# Designing a minibinder against Immunity protein 26

The target is Immunity protein 26 from Pseudomonadota, possibly a single domain of it.

Target sequence: MRRKQKIEVVQAFEPSRKHIRAGDVFIYRMSNGLDYYGLVAKHKFDLGGFKNCLLLYFFDATAQDVEINELSVRKHGLLFAPTLGGSECWREGYFSTLRRVELTGEMVYPNHYFKYPQGIADENINLVDKPDPSIPIGYAAYPVGLTLLDYIEDSLN

Starting binder: GLLDLVESVDVVREEGRMAVLEVRIEGGPVPVPVLKRVLRDPDKLREVVEDAVEYILEQLRKQ

Computed backbone of the complex, before any changes:
């Protein structure tokens, strides 16, 4: 039996310094040839001491199988919880924006929650005793550099 | 280099396969979420710490 080869995110696209905004749908290409969707759910997003961040979704959905207008957090889910980010993966040619869409209730969660040492908090840093269990809980932390590529690869291998 | 600016690097939280790494320089700490296997990979860990320093410095320039 052949040894299973890990798939990696490929540096497949032109580096971009274009402004990134909420509603941007992007792709990243895995070494097996599949393009996965991401979405910029928020921009200019502040979470406590983190200022002017992106809030990013990484759908469990490929461009080969799913059209942009079909993307749904309930149908497809996310590879991992919504996470803070910046422009590094676009500037390095790993992410490529396809187009900007109007965000719908199917595409985004109505609320976002983040783990803190004191408990789970909402976007305003208010602790929440019983967050909606259908909404994944992220980390109150910033994946610097190209750390997001590690998350993607961990999820897809 | 960038590592000379680092006052401390601490693992401040671990859950499942993830850890939160706190990189501290003058100007404040930045918590960075990493896969736990990064903590056992010296080259990747160095990259994360250097990227965290660059992130902090960039935030300070913006004021």
């Amino acid at each position: 039996m052949r040894r299973k080869q890990k798939i990696e995110v490929v540096q497949a696209f032109e580096p971009s310094r274009k402004h990134i905004r909420a509603g941007d749908v992007f792709i990243y290409r895995m070494s097996n040839g599949l393009d996965y969707y991401g979405l910029v759910a928020k921009h200019k997003f502040d979470l406590g001491g983190f200022k002017n961040c992106l809030l990013l979704y990484f759908f469990d959905a490929t461009a080969q199988d799913v059209e942009i207008n079909e993307l749904s957090v309930r149908k497809h889910g996310l590879l991992f919880a919504p996470t803070l980010g910046g422009s590094e993966c676009w500037r390095e040619g790993y992410f490529s924006t396809l187009r900007r869409v109007e965000l719908t209730g199917e595409m985004v969660y109505p609320n976002h929650y983040f783990k803190y040492p004191q408990g789970i908090a909402d976007e305003n840093i208010n602790l929440v005793d019983k967050p909606d269990p259908s909404i994944p809980i992220g980390y109150a932390a910033y994946p610097v550099g190209l750390t997001l590529l590690d998350y993607i690869e961990d999820s897809l291998n | 280099g960038l590592l000379d600016l680092v006052e401390s690097v601490d693992v401040v939280r671990e859950e499942g396969r993830m850890a939160v790494l706190e990189v501290r320089i003058e100007g404040g700490p930045v918590p960075v979420p990493v896969l736990k296997r990064v903590l056992r990979d010296p080259d990747k860990l160095r990259e994360v710490v250097e990227d965290a320093v660059e992130y902090i410095l960039e935030q300070l320039r913006k004021q």

Nothing here rests on binding measurements; every structure and effect is predicted.

## Round 1: R17L and L35F

The first parent, or best design so far, is the starting binder. Its loop residue R17 forms a salt bridge with target D154, and L35, on strand 3, lies against target D150 and D154.

The predicted effect on binding is strongly unfavorable, so the parent stays. The variant cannot be placed reliably. Leucine cannot pair with a carboxylate and phenylalanine may crowd the target's helix, but either swap could be responsible.

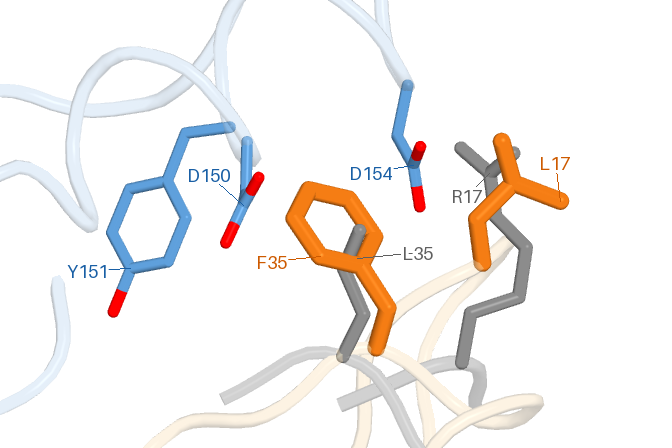
L35F and R17L near target D150, Y151 and D154, with old side chains gray, new ones orange and target residues blue. Here and below, any dashes link polar atoms that lie close in one sampled model; the description keeps to bonds found in a majority of the models.

## Round 2: R13Y and R37I

Binder R13, on strand 1, hydrogen-bonds to the backbone of target Y116. R37, on helix 1, pairs with target D154.

The variant is predicted to perform far better and becomes the parent. Y13 rests against target K115 and Y139, I37 makes no lasting contact, and binder V20 gains contact with target A141. A ring may suit this lysine and tyrosine better than another positive charge, although this round cannot separate the swaps.

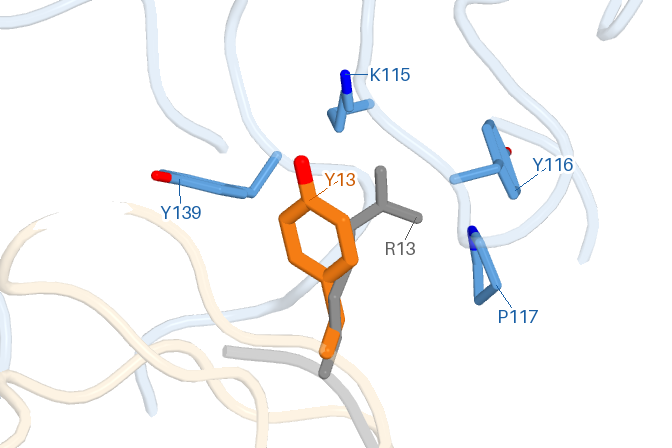
R13Y beside target K115, Y116, P117 and Y139.

## Round 3: E15I and D51V

Binder E15, on strand 1, hydrogen-bonds to target Y139. D51, on helix 2, touches target V144 and G145.

Predicted binding is much weaker, and both swaps are dropped. No dependable pose emerges. Isoleucine cannot make glutamate's side-chain hydrogen bond and valine favors helices poorly, so both are suspects.

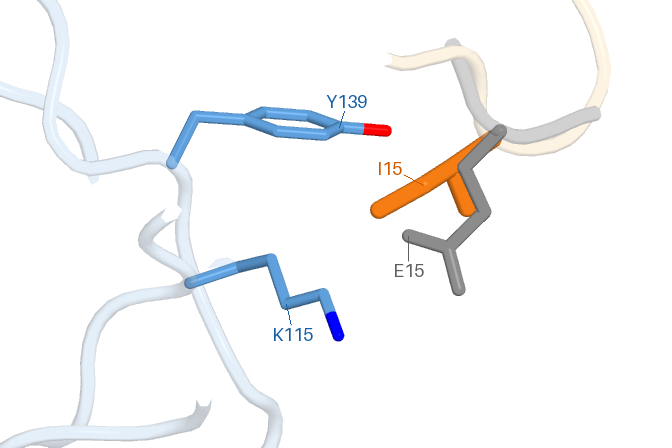
E15I near target K115 and Y139.

## Round 4: I37R

This swap restores the starting arginine in place of binder I37, which has no stable target contact.

The variant should bind about as well as the parent, which is retained. R37 regains its salt bridge to target D154 but sits near the positive target K6, and the effects may cancel. This points to R13Y as the source of round 2's gain.

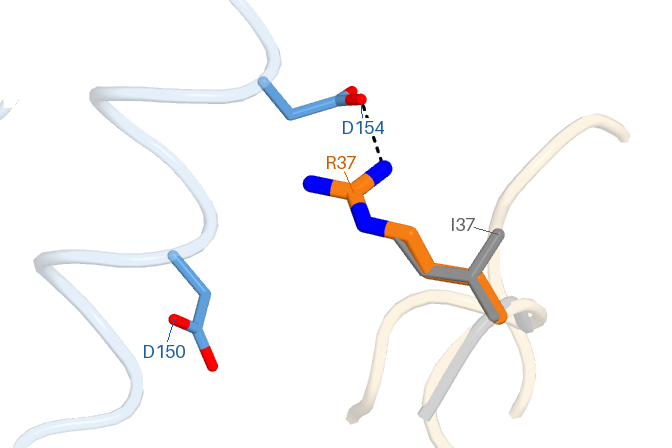
I37R near target D150 and D154.

## Round 5: R17Q

Binder R17 reaches from its loop to form a salt bridge with target D154.

The change is predicted to hurt binding badly and is discarded. Q17 only grazes D154, and binder E15 loses its hydrogen bond to target Y139. Glutamine is polar but neutral, so this lone swap suggests that arginine's charge and reach anchor the loop and the neighboring strand.

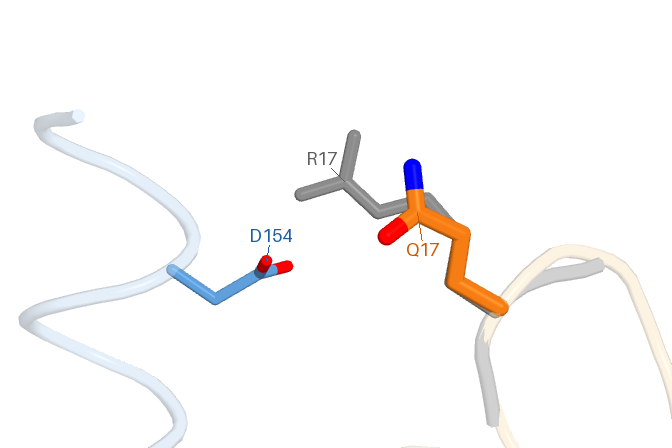
R17Q beside target D154.

## Round 6: E15S and L35Y

Binder E15 hydrogen-bonds to target Y139, while L35 sits against target D150 and D154.

Computed affinity falls far below that of the parent, which stays. The binding mode is uncertain. Serine may be too short to reach Y139, or tyrosine too bulky for leucine's place.

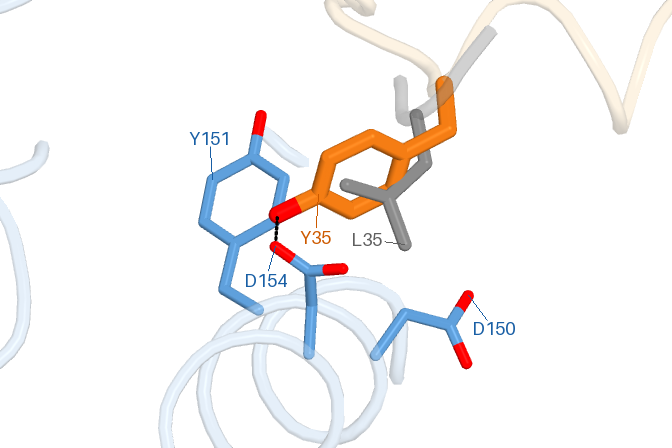
L35Y near target D150, Y151 and D154.

## Round 7: V20M and Y55L

Binder V20, on strand 2, contacts target A141. Y55, on helix 2, covers target Y142 and V144.

The prediction for this pair is strongly unfavorable, and neither is kept. With the pose unresolved, one can only suggest that leucine covers less than the ring did, or that methionine overfills valine's space.

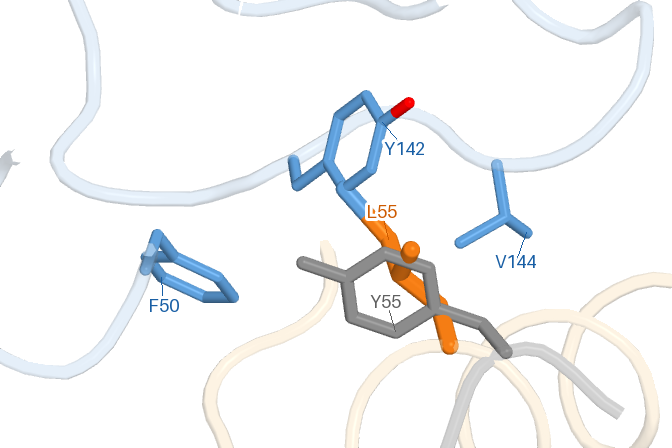
Y55L near target F50, Y142 and V144.

## Round 8: V32I and A52K

Binder V32, on strand 3, and A52, on helix 2, both press against target V144.

The variant is predicted to perform far worse than the parent and is set aside. It finds no convincing placement. Both swaps add bulk around one valine, and lysine brings charge to a nonpolar contact.

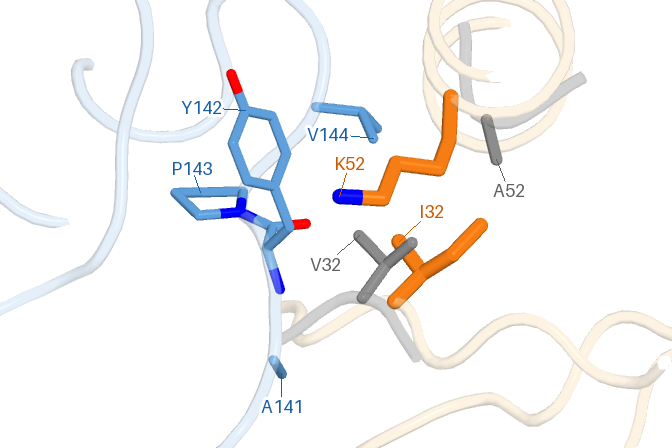
V32I and A52K, laid onto the parent's pose, near target A141, Y142, P143 and V144.

## Round 9: Y13E and V32M

Binder Y13 lies against target K115 and Y139, and V32 against target V144.

Modelled binding is much weaker, so the parent stands. E13 forms a salt bridge with K115 and a hydrogen bond with Y139, but M32 loses V144 and the pose shifts. Binder P31 leaves target F50 and A141, while binder K36 takes up contacts with A141 and Y142. The new polar bonds apparently do not compensate for the disturbed packing, whichever swap causes it.

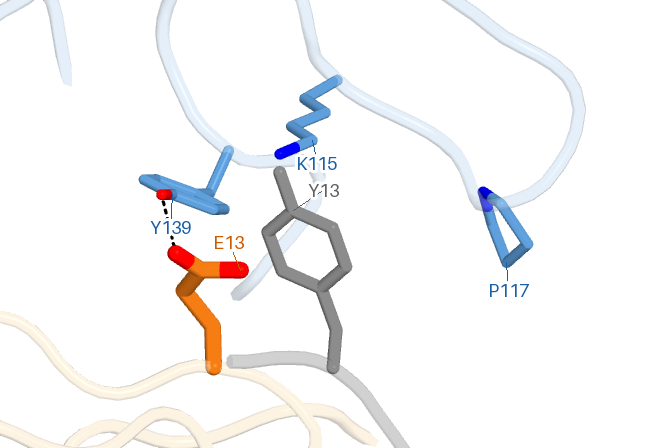
Y13E beside target K115, P117 and Y139.

## Round 10: V12I and A52I

Binder V12, on strand 1, just brushes target P117, and A52 meets target V144.

The variant should bind far less tightly than the parent and is not kept. Its pose is unreliable. As in round 8, position 52 may lack room for a larger side chain, though V12I could contribute.

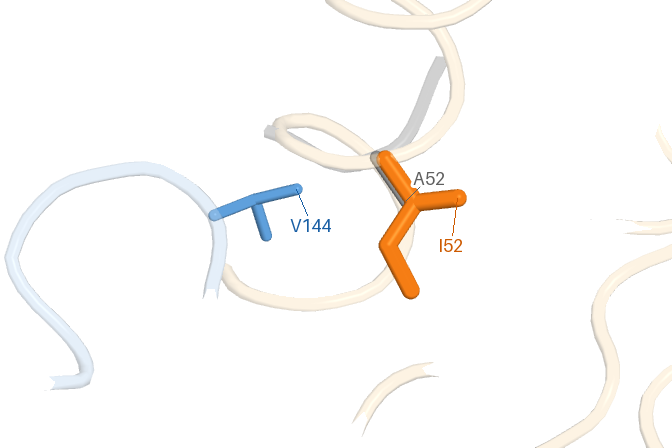
A52I beside target V144.

## Round 11: Y13W and V38A

Binder Y13 contacts target K115 and Y139. V38, on helix 1, lightly touches target D150.

The pair is predicted to hurt binding and is dropped. W13 spreads across target K115, Y116, P117 and Y139, while A38 loses touch with the target. The broader contact does not explain the decline; shrinking V38 might loosen the binder's own packing.

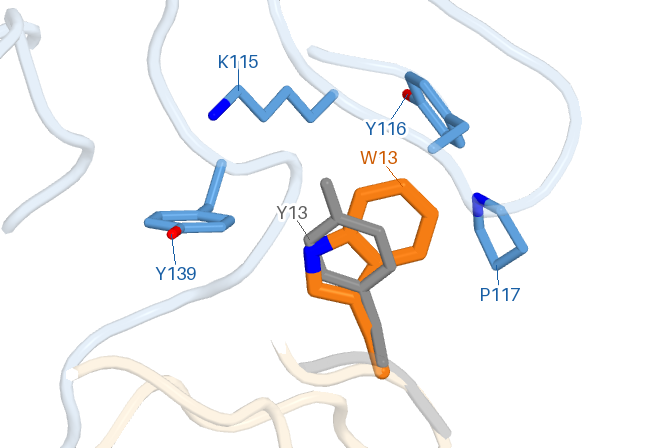
Y13W against target K115, Y116, P117 and Y139.

## Round 12: Y13K, E15R, L35I and D51E

Binder Y13 touches target K115 and Y139, and E15 bonds to Y139. L35 meets target D150 and D154, and D51 meets target V144 and G145.

Predicted affinity drops sharply, leaving the parent in place. No trustworthy complex results. Positive charges at 13 and 15 could repel K115, but the other swaps may share the blame.

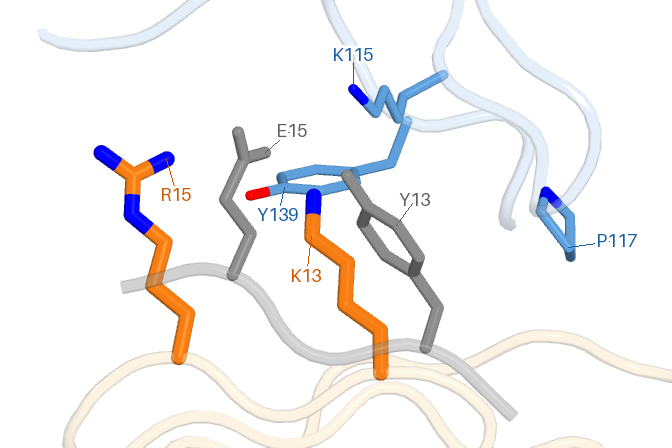
E15R and Y13K, laid onto the parent's pose, near target K115, P117 and Y139.

## Round 13: L35F, K44R, D51F and Y55K

Binder L35 lies on target D150 and D154, and K44, on helix 2, forms a salt bridge with D150. D51 and Y55 flank target V144, also touching G145 and Y142 respectively.

The computed verdict is strongly unfavorable, and the parent remains. The variant cannot be positioned with confidence. Added rings at 35 and 51 may crowd the interface, and lysine replaces Y55's flat surface poorly.

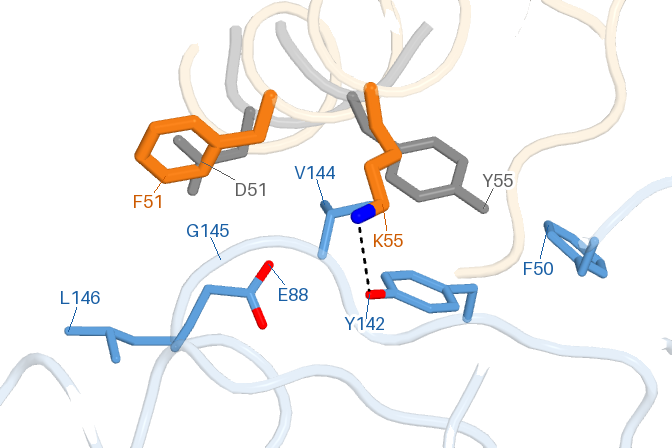
Y55K and D51F near target F50, Y142, V144 and G145.

## Round 14: Y13I, I37R, D51S and Q59E

Binder Y13 rests on target K115 and Y139, I37 has no lasting contact, and D51 touches target V144 and G145. Q59, on helix 2, grazes target K51.

The variant is predicted to outperform the parent, and all four swaps carry forward. I13 fits against target K115, Y116, P117 and Y139, and R37 pairs with D154. S51 keeps V144, while E59 still only grazes K51. Binder V12 settles onto target P117, and L35 reaches target Y151.

Compact nonpolar packing at 13 may help, as may removing a charge beside V144. I37R was neutral alone, and no single swap can be credited.

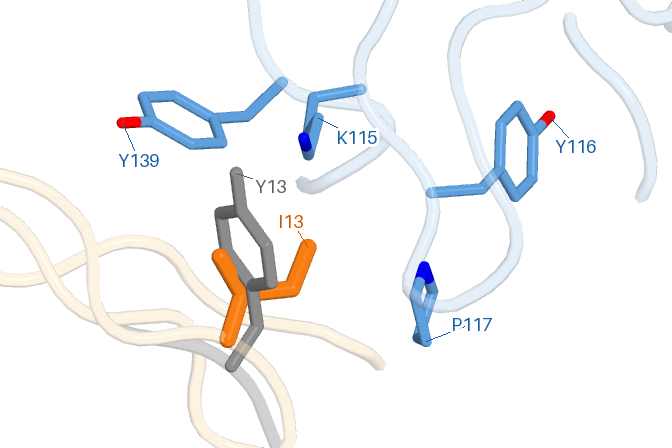
Y13I against target K115, Y116, P117 and Y139.

## Round 15: P29S

Binder P29, on strand 3, makes no persistent contact with the target.

Predicted binding is stronger, and this variant becomes the parent. S29 makes no persistent contact either, and binder L35 loses target Y151, so the contacts do not explain the gain. Replacing proline may let the strand's backbone relax.

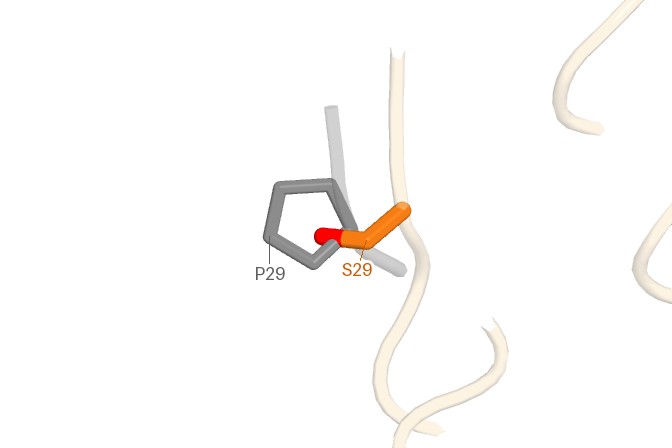
P29S, with no target residue close enough to be drawn.

## Round 16: E15A and A52T

Binder E15 now forms a salt bridge with target K115 as well as its hydrogen bond to Y139. A52 contacts target V144.

The variant should bind far less tightly, so the parent is kept. A15 bonds to Y139 through its backbone but loses the salt bridge, and T52 scarcely reaches V144. Binder R17 gains a hydrogen bond to target S155, apparently too little to compensate. Either swap could account for the loss.

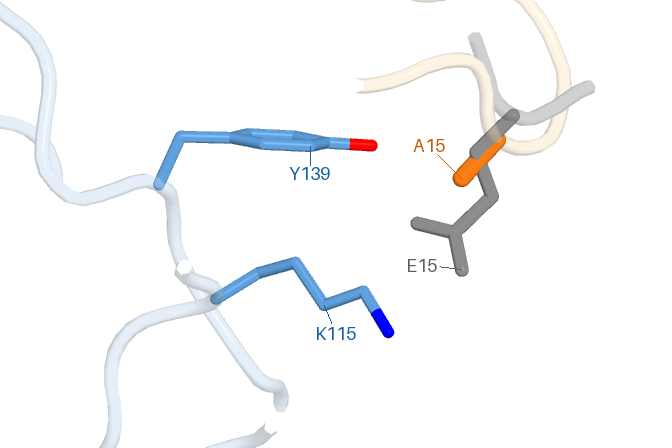
E15A near target K115 and Y139.

## What the target wants from a binder

The best design comes from round 15. It differs from the start by R13I, P29S, D51S and Q59E, and is predicted to bind far better, with a confidently modelled interface.

Final binder: GLLDLVESVDVVIEEGRMAVLEVRIEGGSVPVPVLKRVLRDPDKLREVVESAVEYILEELRKQ

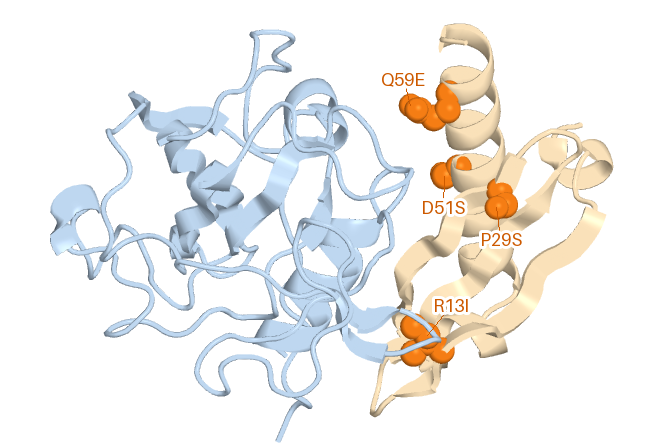
The final complex, with the target pale blue, the binder pale orange and side chains that differ from the start as orange spheres.

The predictions favor an uncharged side chain, isoleucine or tyrosine, at binder position 13, against target K115 and Y139. Beside it, they favor keeping E15 to bond with those same residues. Arginine at 17, paired with target D154, has the clearest support among the charges. R37 appears optional, while K44 pairs with target D150 but is never tested alone.

The center of the modelled interface is largely nonpolar. Binder M18, V20, P31 and P33 cover target Y139, A141 and Y151, and P31 adds a backbone hydrogen bond to Y142. Binder V32, S51, A52 and Y55 surround target V144. Away from the contacts, serine is favored over proline at 29.

The predictions argue against losing the charge at 17. They also disfavor replacing E15, L35 or Y55 and enlarging V32 or A52, though those swaps always come with others. Extra contacts alone are no assurance of better predicted binding.